Substitutions in a minibinder against a DUF5683 domain-containing protein

A tryptophan, with its broad aromatic ring, sits near one end of a helical site on the target, a bacterial DUF5683 domain-containing protein. A hydrophobic stretch runs from there toward a group of charged residues.

Target sequence: MLIIFLSLDTLNYKSPKKSVLLSTLIPGGGQFYNEKMLKGFIISSIDISSFSLFLYNTYKYNTTKQENYYWSSISYFIAFFAIKMFSIVDAYIDSKMINAKRSKEKIEKNIKETIY

Starting sequence of the 71-residue minibinder: DDDIEKDFQRARLSGIARAVSFVISAIEAALRRASQSGSSSSSPSGRRGRRRFQRILEILKELLKELEEEL

Structure prediction before any mutation:
Amino acid sequence: MLIIFLSLDTLNYKSPKKSVLLSTLIPGGGQFYNEKMLKGFIISSIDISSFSLFLYNTYKYNTTKQENYYWSSISYFIAFFAIKMFSIVDAYIDSKMINAKRSKEKIEKNIKETIY
Amino acid sequence: DDDIEKDFQRARLSGIARAVSFVISAIEAALRRASQSGSSSSSPSGRRGRRRFQRILEILKELLKELEEEL
């Protein structure tokens, strides 16, 4: 019983450092780690799409030297970096928020039991 | 819980505003670099590309203003 209770407490906490690392390395990784599946799918789709379009336009510019590919490449790289930064910040805040709510709930439970 | 969530949402908006500000700075740097090269300023496709980014800058600056008002 005590082991199950302690396991439930630790399973609900999220490491902000791990969230940041996962979002950095994996599209939407921190959102998935924080169990925010809808956000994770949306962010990962935008991340993958913008990076793929960046690579495509960079290749076309290098082979054709047309300036429209240069500007498109810059556009998608900026979009990729923007969504990546958003994902990292969002994952960090969500982990902190989850942990803060869990800590508050634990403190309120302890106060109730003391008043008993 | 509502108070905790509201405080964290304000922190998130602040982080988003910083990301938008970075994007604005990156676009301005790209436009400045293109102007220095000279080739994009004289070609029709280069002028069209610069106008498109200038419109995007206007939209992003409006977005940043709205984000900062919510803080």

The structures and binding effects described here are a prediction model's presumably reasonable guesses, and none is measured.

The binder lays its first helix along the site, while its third helix meets that tryptophan, the target's Trp71. Substitutions always refer to the binder. Each trial is compared with the parent sequence, the best design up to that point.

Binder Ser40 in the second helix and Ser43 in a loop both graze target Glu67. Does the S40P and S43Q variant bind more tightly than the parent sequence? No, it is predicted to bind just as tightly, and the parent stays. Proline and glutamine also only brush Glu67, so little seems gained or lost.

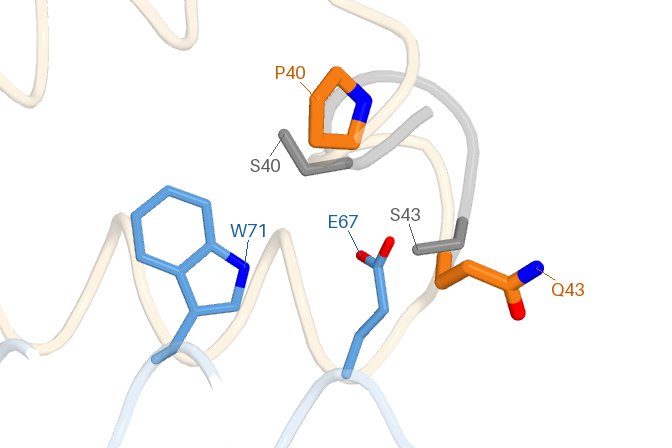
S40P and S43Q near target Glu67 and Trp71, with old side chains in gray, new ones in orange and target residues in blue. In every panel, a dashed line is a polar contact in that particular model; only those that persist from model to model count as bonds in the text.

Binder Asp1 forms a salt bridge with target Lys104, and Ala26 in the first helix rests on target Ile78. Is binding lower or higher after D1I and A26D? Lower, by prediction, and the model cannot place the variant reliably. Losing a charge pair could hurt, as could pressing a carboxylate against isoleucine.

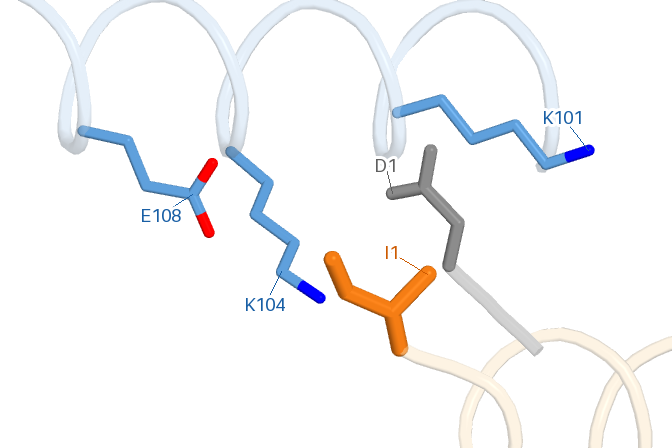
D1I, overlaid on the parent's pose, near target Lys101, Lys104 and Glu108.

In the first helix, binder Arg12 forms salt bridges with target Asp90 and Asp94 and leans on Ile93, close to the like-charged Lys39. Binder Ala30 touches target Ile74. Do R12Y and A30T do anything to binding? Yes, they are predicted to weaken it, leaving the pose uncertain. Tyrosine cannot make salt bridges, a plausible cause, though this pair alone cannot assign the blame.

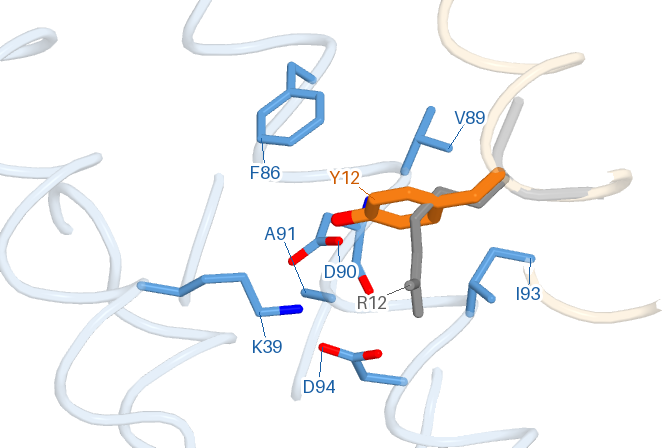
R12Y, overlaid on the parent's pose, near target Lys39, Asp90, Ile93 and Asp94.

Binder Asp1 pairs with target Lys104, and Ala19, midway along the first helix, touches target Met85. Would D1E and A19Y be worth keeping? No, predicted binding declines, and no dependable pose emerges. Glutamate preserves the charge, so crowding by the tyrosine ring is the likelier, though untested, explanation.

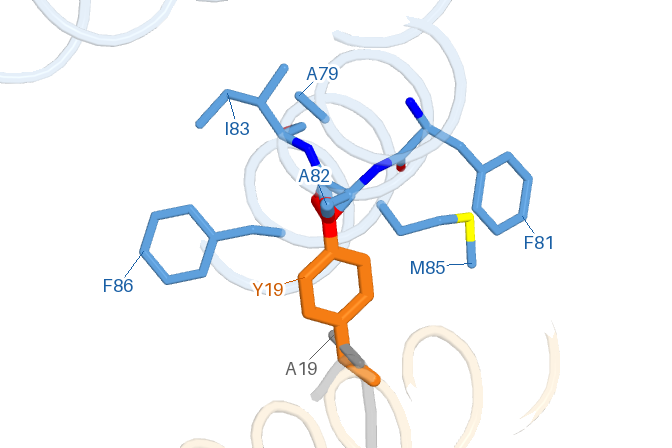
A19Y beside target Phe81, Ala82, Met85 and Phe86.

Binder Arg33 skims target Tyr70, while Phe53 in the third helix lies against target Trp71 and Ser75. Is it true that R33Y and F53R would impair recognition? True, in the model, which finds no convincing arrangement. A charged arginine may replace the ring poorly beside tryptophan, but R33Y could also contribute.

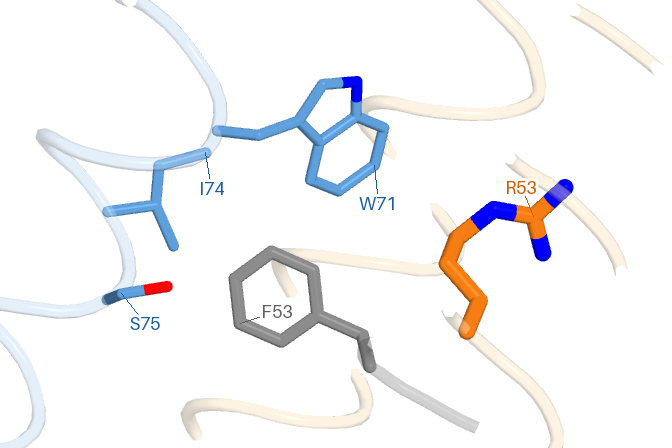
F53R, overlaid on the parent's pose, near target Trp71, Ile74 and Ser75.

Binder Ala30 touches target Ile74, and Ser43 grazes Glu67. Does the A30E and S43A variant bind more tightly? No, its computed binding is about the same, so the parent stays. Glu30 keeps the Ile74 contact and hydrogen bonds to target Tyr70, while Ala43 has no steady partner. The cost of taking glutamate out of water may offset the new bond.

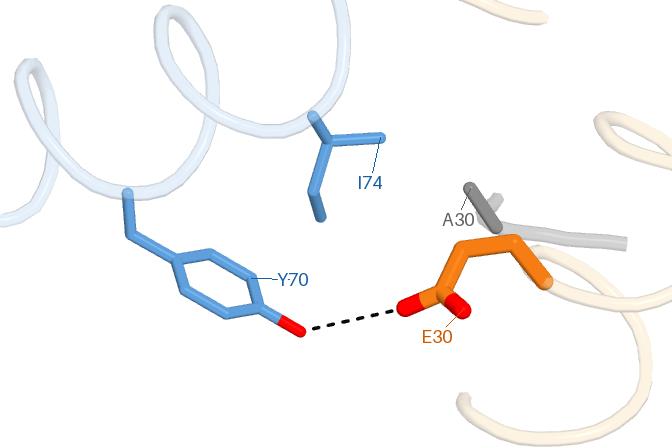
A30E beside target Tyr70 and Ile74.

Binder Ala30 rests on target Ile74, and Gly49 in the third helix hardly reaches Trp71. Is binding lower or higher after A30T and G49N? Predicted binding is higher, and both join the parent sequence. Thr30 still meets Ile74, Asn49 now lies against Trp71, and binder Phe53 leaves Ser75. Fuller coverage of the tryptophan may help, although neither substitution is tested alone.

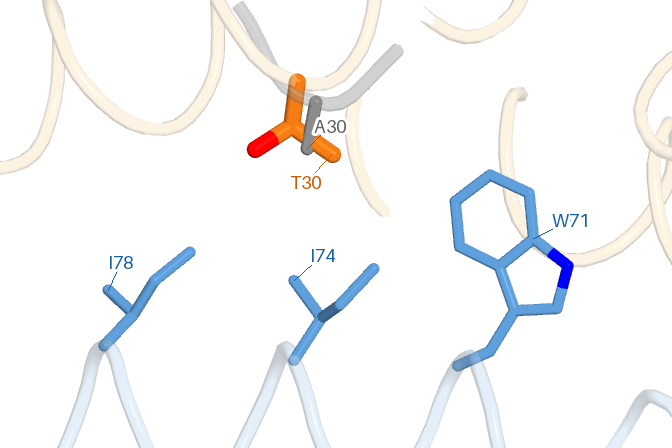
A30T beside target Trp71, Ile74 and Ile78.

Binder Phe22 in the first helix covers target Phe81 and Met85, and Phe53 now contacts Trp71 and Ile74. Do F22Q and F53M affect binding? Yes, they weaken it greatly in the prediction, and the pose becomes unreliable. Two rings leave hydrophobic surfaces at once, and either loss could be responsible.

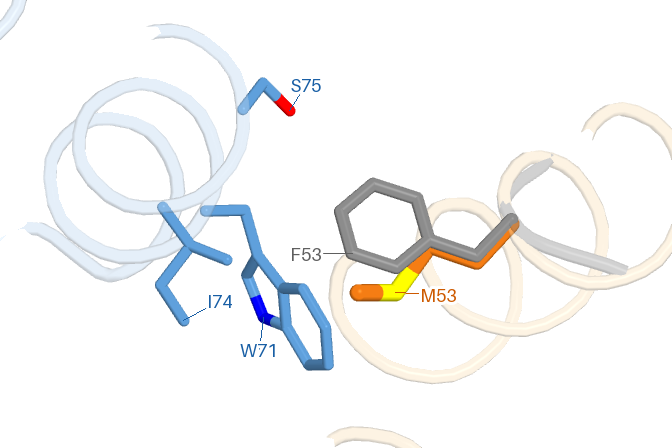
F53M, overlaid on the parent's pose, near target Trp71, Ile74 and Ser75.

Binder Ile16 in the first helix sits against target Phe86. Would I16T be worth keeping? No, predicted binding falls sharply, with no trustworthy pose. Threonine is branched like isoleucine but smaller and polar, so the phenyl ring probably needs a fuller hydrocarbon partner.

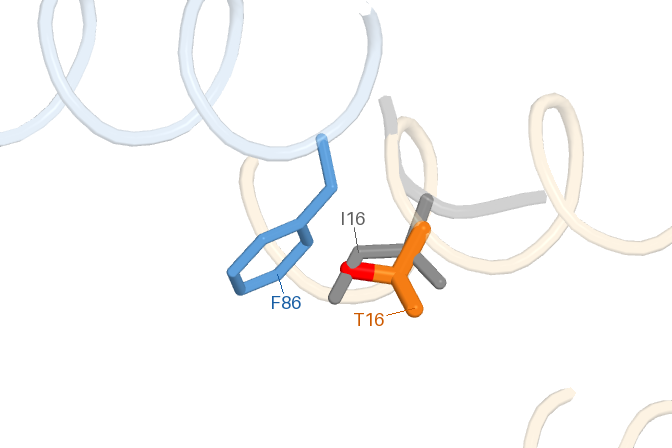
I16T beside target Phe86.

In the third helix, binder Arg48 brushes target Asn68, and Asn49 rests on Trp71. Is it true that R48H and N49L would impair recognition? True, as modelled. His48 has no steady contact, Leu49 still meets Trp71, and binder Phe53 trades Ile74 for Ser75. That shift may matter, but the contacts offer no clear explanation.

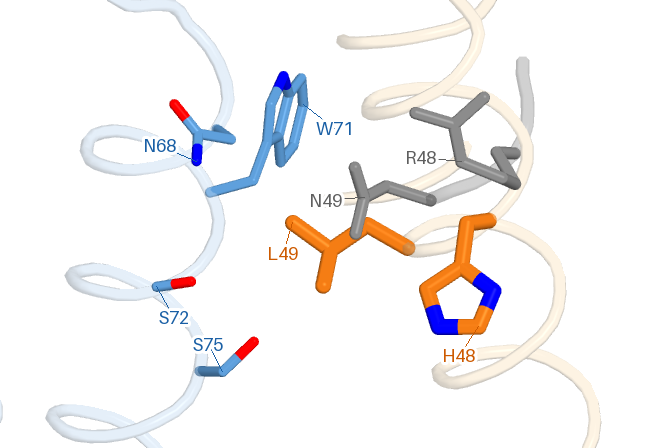
N49L and R48H near target Asn68, Trp71, Ser72 and Ser75.

Binder Phe8, early in the first helix, nestles among target Ile93, Lys96, Met97 and Ala100, while Arg48 grazes Asn68. Does the F8W and R48Y variant bind more tightly? No, it is expected to bind less tightly. Trp8 misses Ala100, Tyr48 finds no steady partner, and binder Glu5 loses its salt bridge with target Lys101. The larger ring may unsettle this end of the helix, though its effect is not isolated.

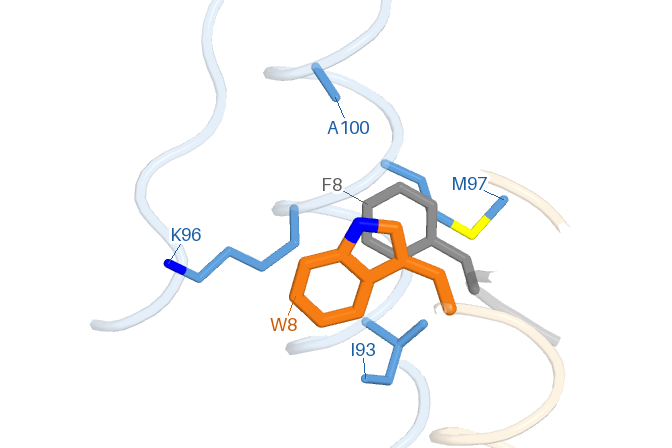
F8W among target Ile93, Lys96, Met97 and Ala100.

Binder Ser40 makes only glancing contact with target Glu67 and Trp71. Is binding lower or higher after S40L? Higher, by prediction, and the parent sequence takes it on. Leu40 packs against Glu67 and Tyr70. Its nonpolar side chain probably reaches surface that serine and the compact proline leave uncovered.

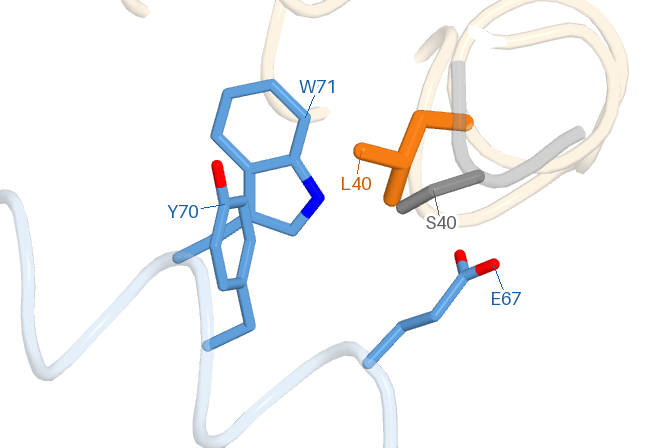
S40L beside target Glu67, Tyr70 and Trp71.

Binder Arg12 still bridges target Asp90 and Asp94 and leans on Ile93. Does R12Y alone do anything to binding? Yes, predicted binding weakens greatly, and the model cannot settle on a pose. The paired aspartates apparently favor a positive partner, even with target Lys39 nearby.

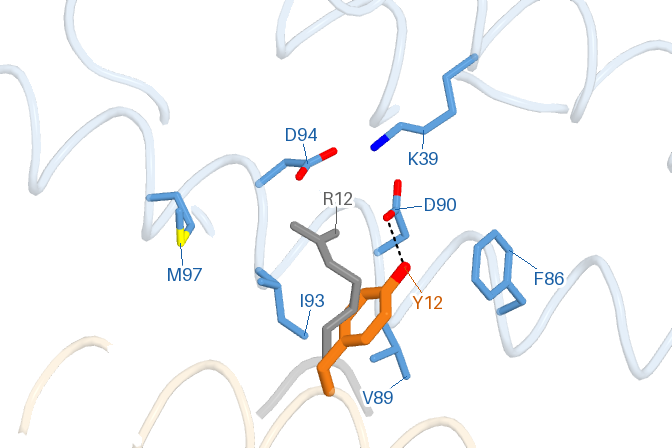
R12Y near target Lys39, Asp90, Ile93 and Asp94.

Binder Ala19 touches target Met85, and Ser43 now hydrogen bonds to Glu67. Would A19N and S43A be worth keeping? Not especially, since predicted binding barely changes, and the parent stays. Asn19 still meets Met85, while Ala43 only grazes Glu67. Elsewhere, binder Glu5 gains packing on Lys101 and Val23 loses Ile78. Position 19 seems to have room for a modest side chain, and the loop's hydrogen bond appears dispensable.

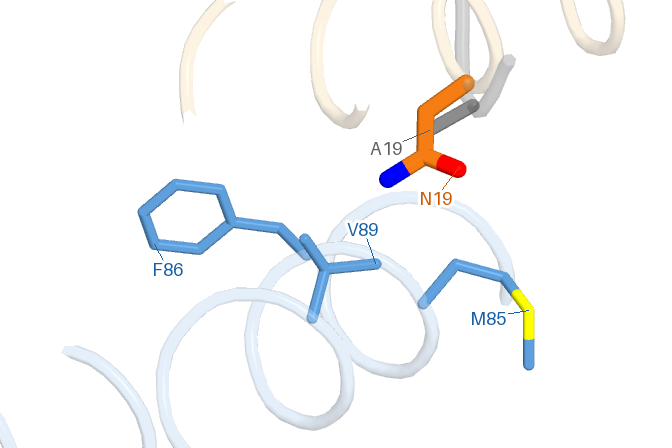
A19N beside target Met85, Phe86 and Val89.

Binder Ile16 meets target Phe86, and Phe53 meets Trp71 and Ile74. Is it true that I16L and F53W would impair recognition? True, and severely in the prediction, which yields no reliable pose. Both replacements are hydrophobic, suggesting that shape matters at one position or both.

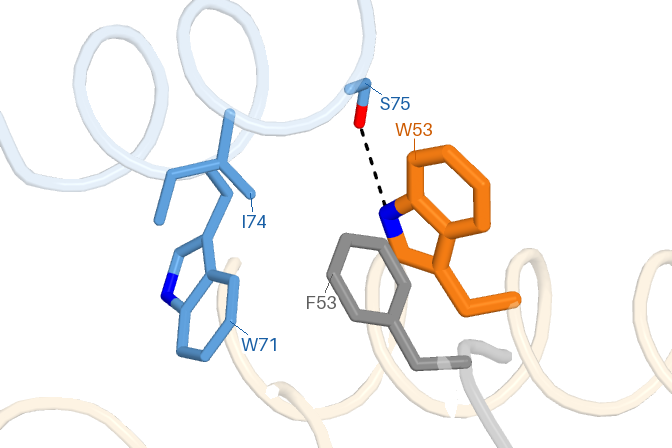
F53W beside target Trp71, Ile74 and Ser75.

Binder Phe8 contacts target Ile93, Lys96, Met97 and Ala100, and Ala19 contacts Met85. Does the F8I and A19R variant bind more tightly? No, it is predicted to bind far less tightly, and its placement is uncertain. Isoleucine may not span the ring's patch, and arginine brings bulk and charge to a nonpolar surface. Either could be at fault.

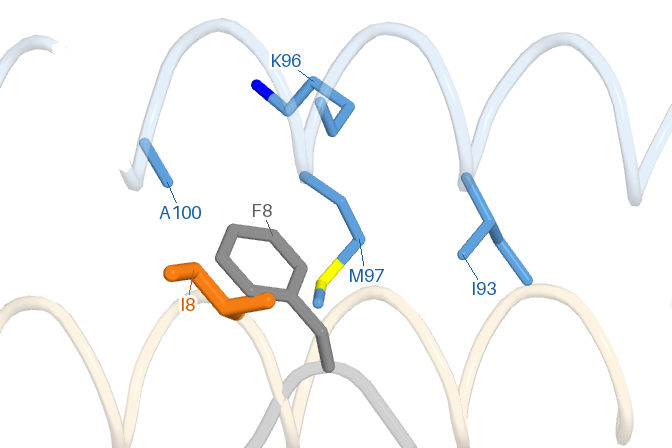
F8I among target Ile93, Lys96, Met97 and Ala100.

Binder Phe8 has those same target partners in the parent sequence. Is binding lower or higher after F8S alone? Much lower, as computed. Ser8 reaches only Met97, and binder Ala11 picks up Ile93. That small contact apparently cannot replace the broad surface the ring buries.

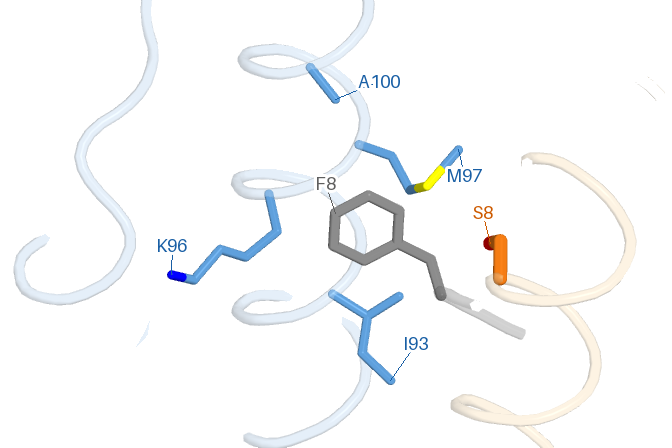
F8S among target Ile93, Lys96, Met97 and Ala100.

Binder Asp2, at the start of the first helix, has no steady target contact, and Ala19 touches Met85. Do D2S and A19I do anything to binding? Yes, they strengthen predicted binding greatly, and both enter the parent sequence. Ile19 reaches target Ala82, Met85 and Phe86, and binder Glu5 gains packing on Lys101, while Ser2 has no steady partner. Isoleucine plausibly fills a hydrophobic hollow better than alanine or asparagine, though a contribution from D2S cannot be excluded.

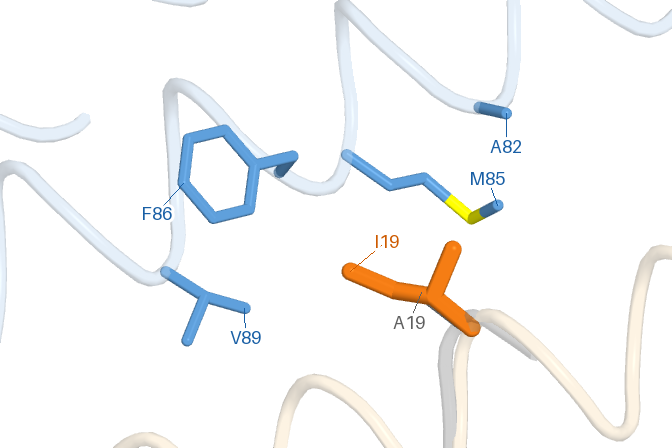
A19I beside target Ala82, Met85, Phe86 and Val89.

Binder Arg12 pairs with target Asp90 and Asp94, and Arg50 in the third helix lies on Trp71. Would R12Y and R50V be worth keeping? No, predicted binding declines. This time Tyr12 has a defined position, hydrogen bonding to both aspartates and packing on Asp90 and Ile93, while Val50 retains Trp71. Binder Ala11 gains Ile93, but Ile4 loses Lys104 and Glu5 loses packing on Met97 and Lys101. Neutral hydrogen bonds probably fall short of salt bridges, consistent with R12Y alone, while the role of R50V is unresolved.

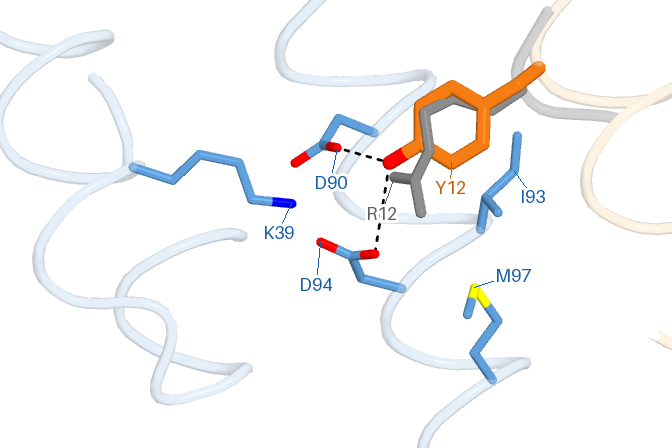
R12Y near target Lys39, Asp90, Ile93 and Asp94.

The best design overall carries D2S, A19I, A30T, S40L and G49N. It is predicted to bind far better than the start, with a confidently modelled interface.

Final sequence: DSDIEKDFQRARLSGIARIVSFVISAIEATLRRASQSGSLSSSPSGRRNRRRFQRILEILKELLKELEEEL

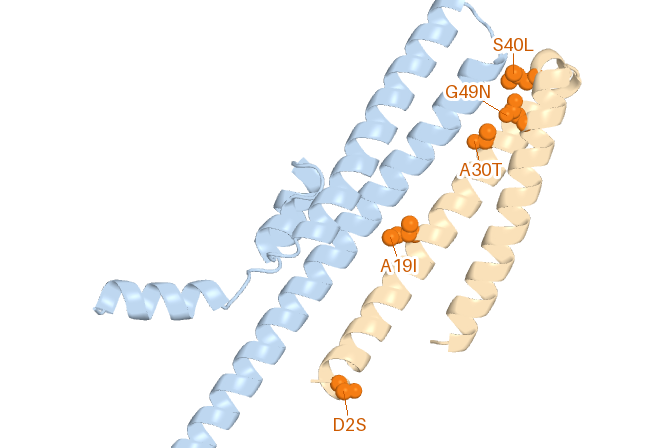
The final complex, with the target in pale blue, the binder in pale orange and the changed side chains as orange spheres.

The predictions favor a binder whose first helix matches the target's changing chemistry. Single substitutions give the firmest support to Phe8 against target Ile93, Lys96, Met97 and Ala100, to positively charged Arg12 against Asp90 and Asp94, to Ile16 against Phe86, and to Leu40 from the second helix against Glu67 and Tyr70.

Paired substitutions suggest a medium, branched hydrophobic residue at binder position 19 and phenylalanines at 22 and 53. They also favor Thr30 with Asn49, against target Ile74 and Trp71. Binder Asp1 and Glu5 complement the target's lysines, although their individual worth is untested, and position 43 appears tolerant.

The predictions argue against small polar residues at 8 or 16 and tyrosine at 12. More tentatively, they discourage tryptophan at 8 or 53, tyrosine or arginine at 19, and aspartate at 26, facing target Ile78.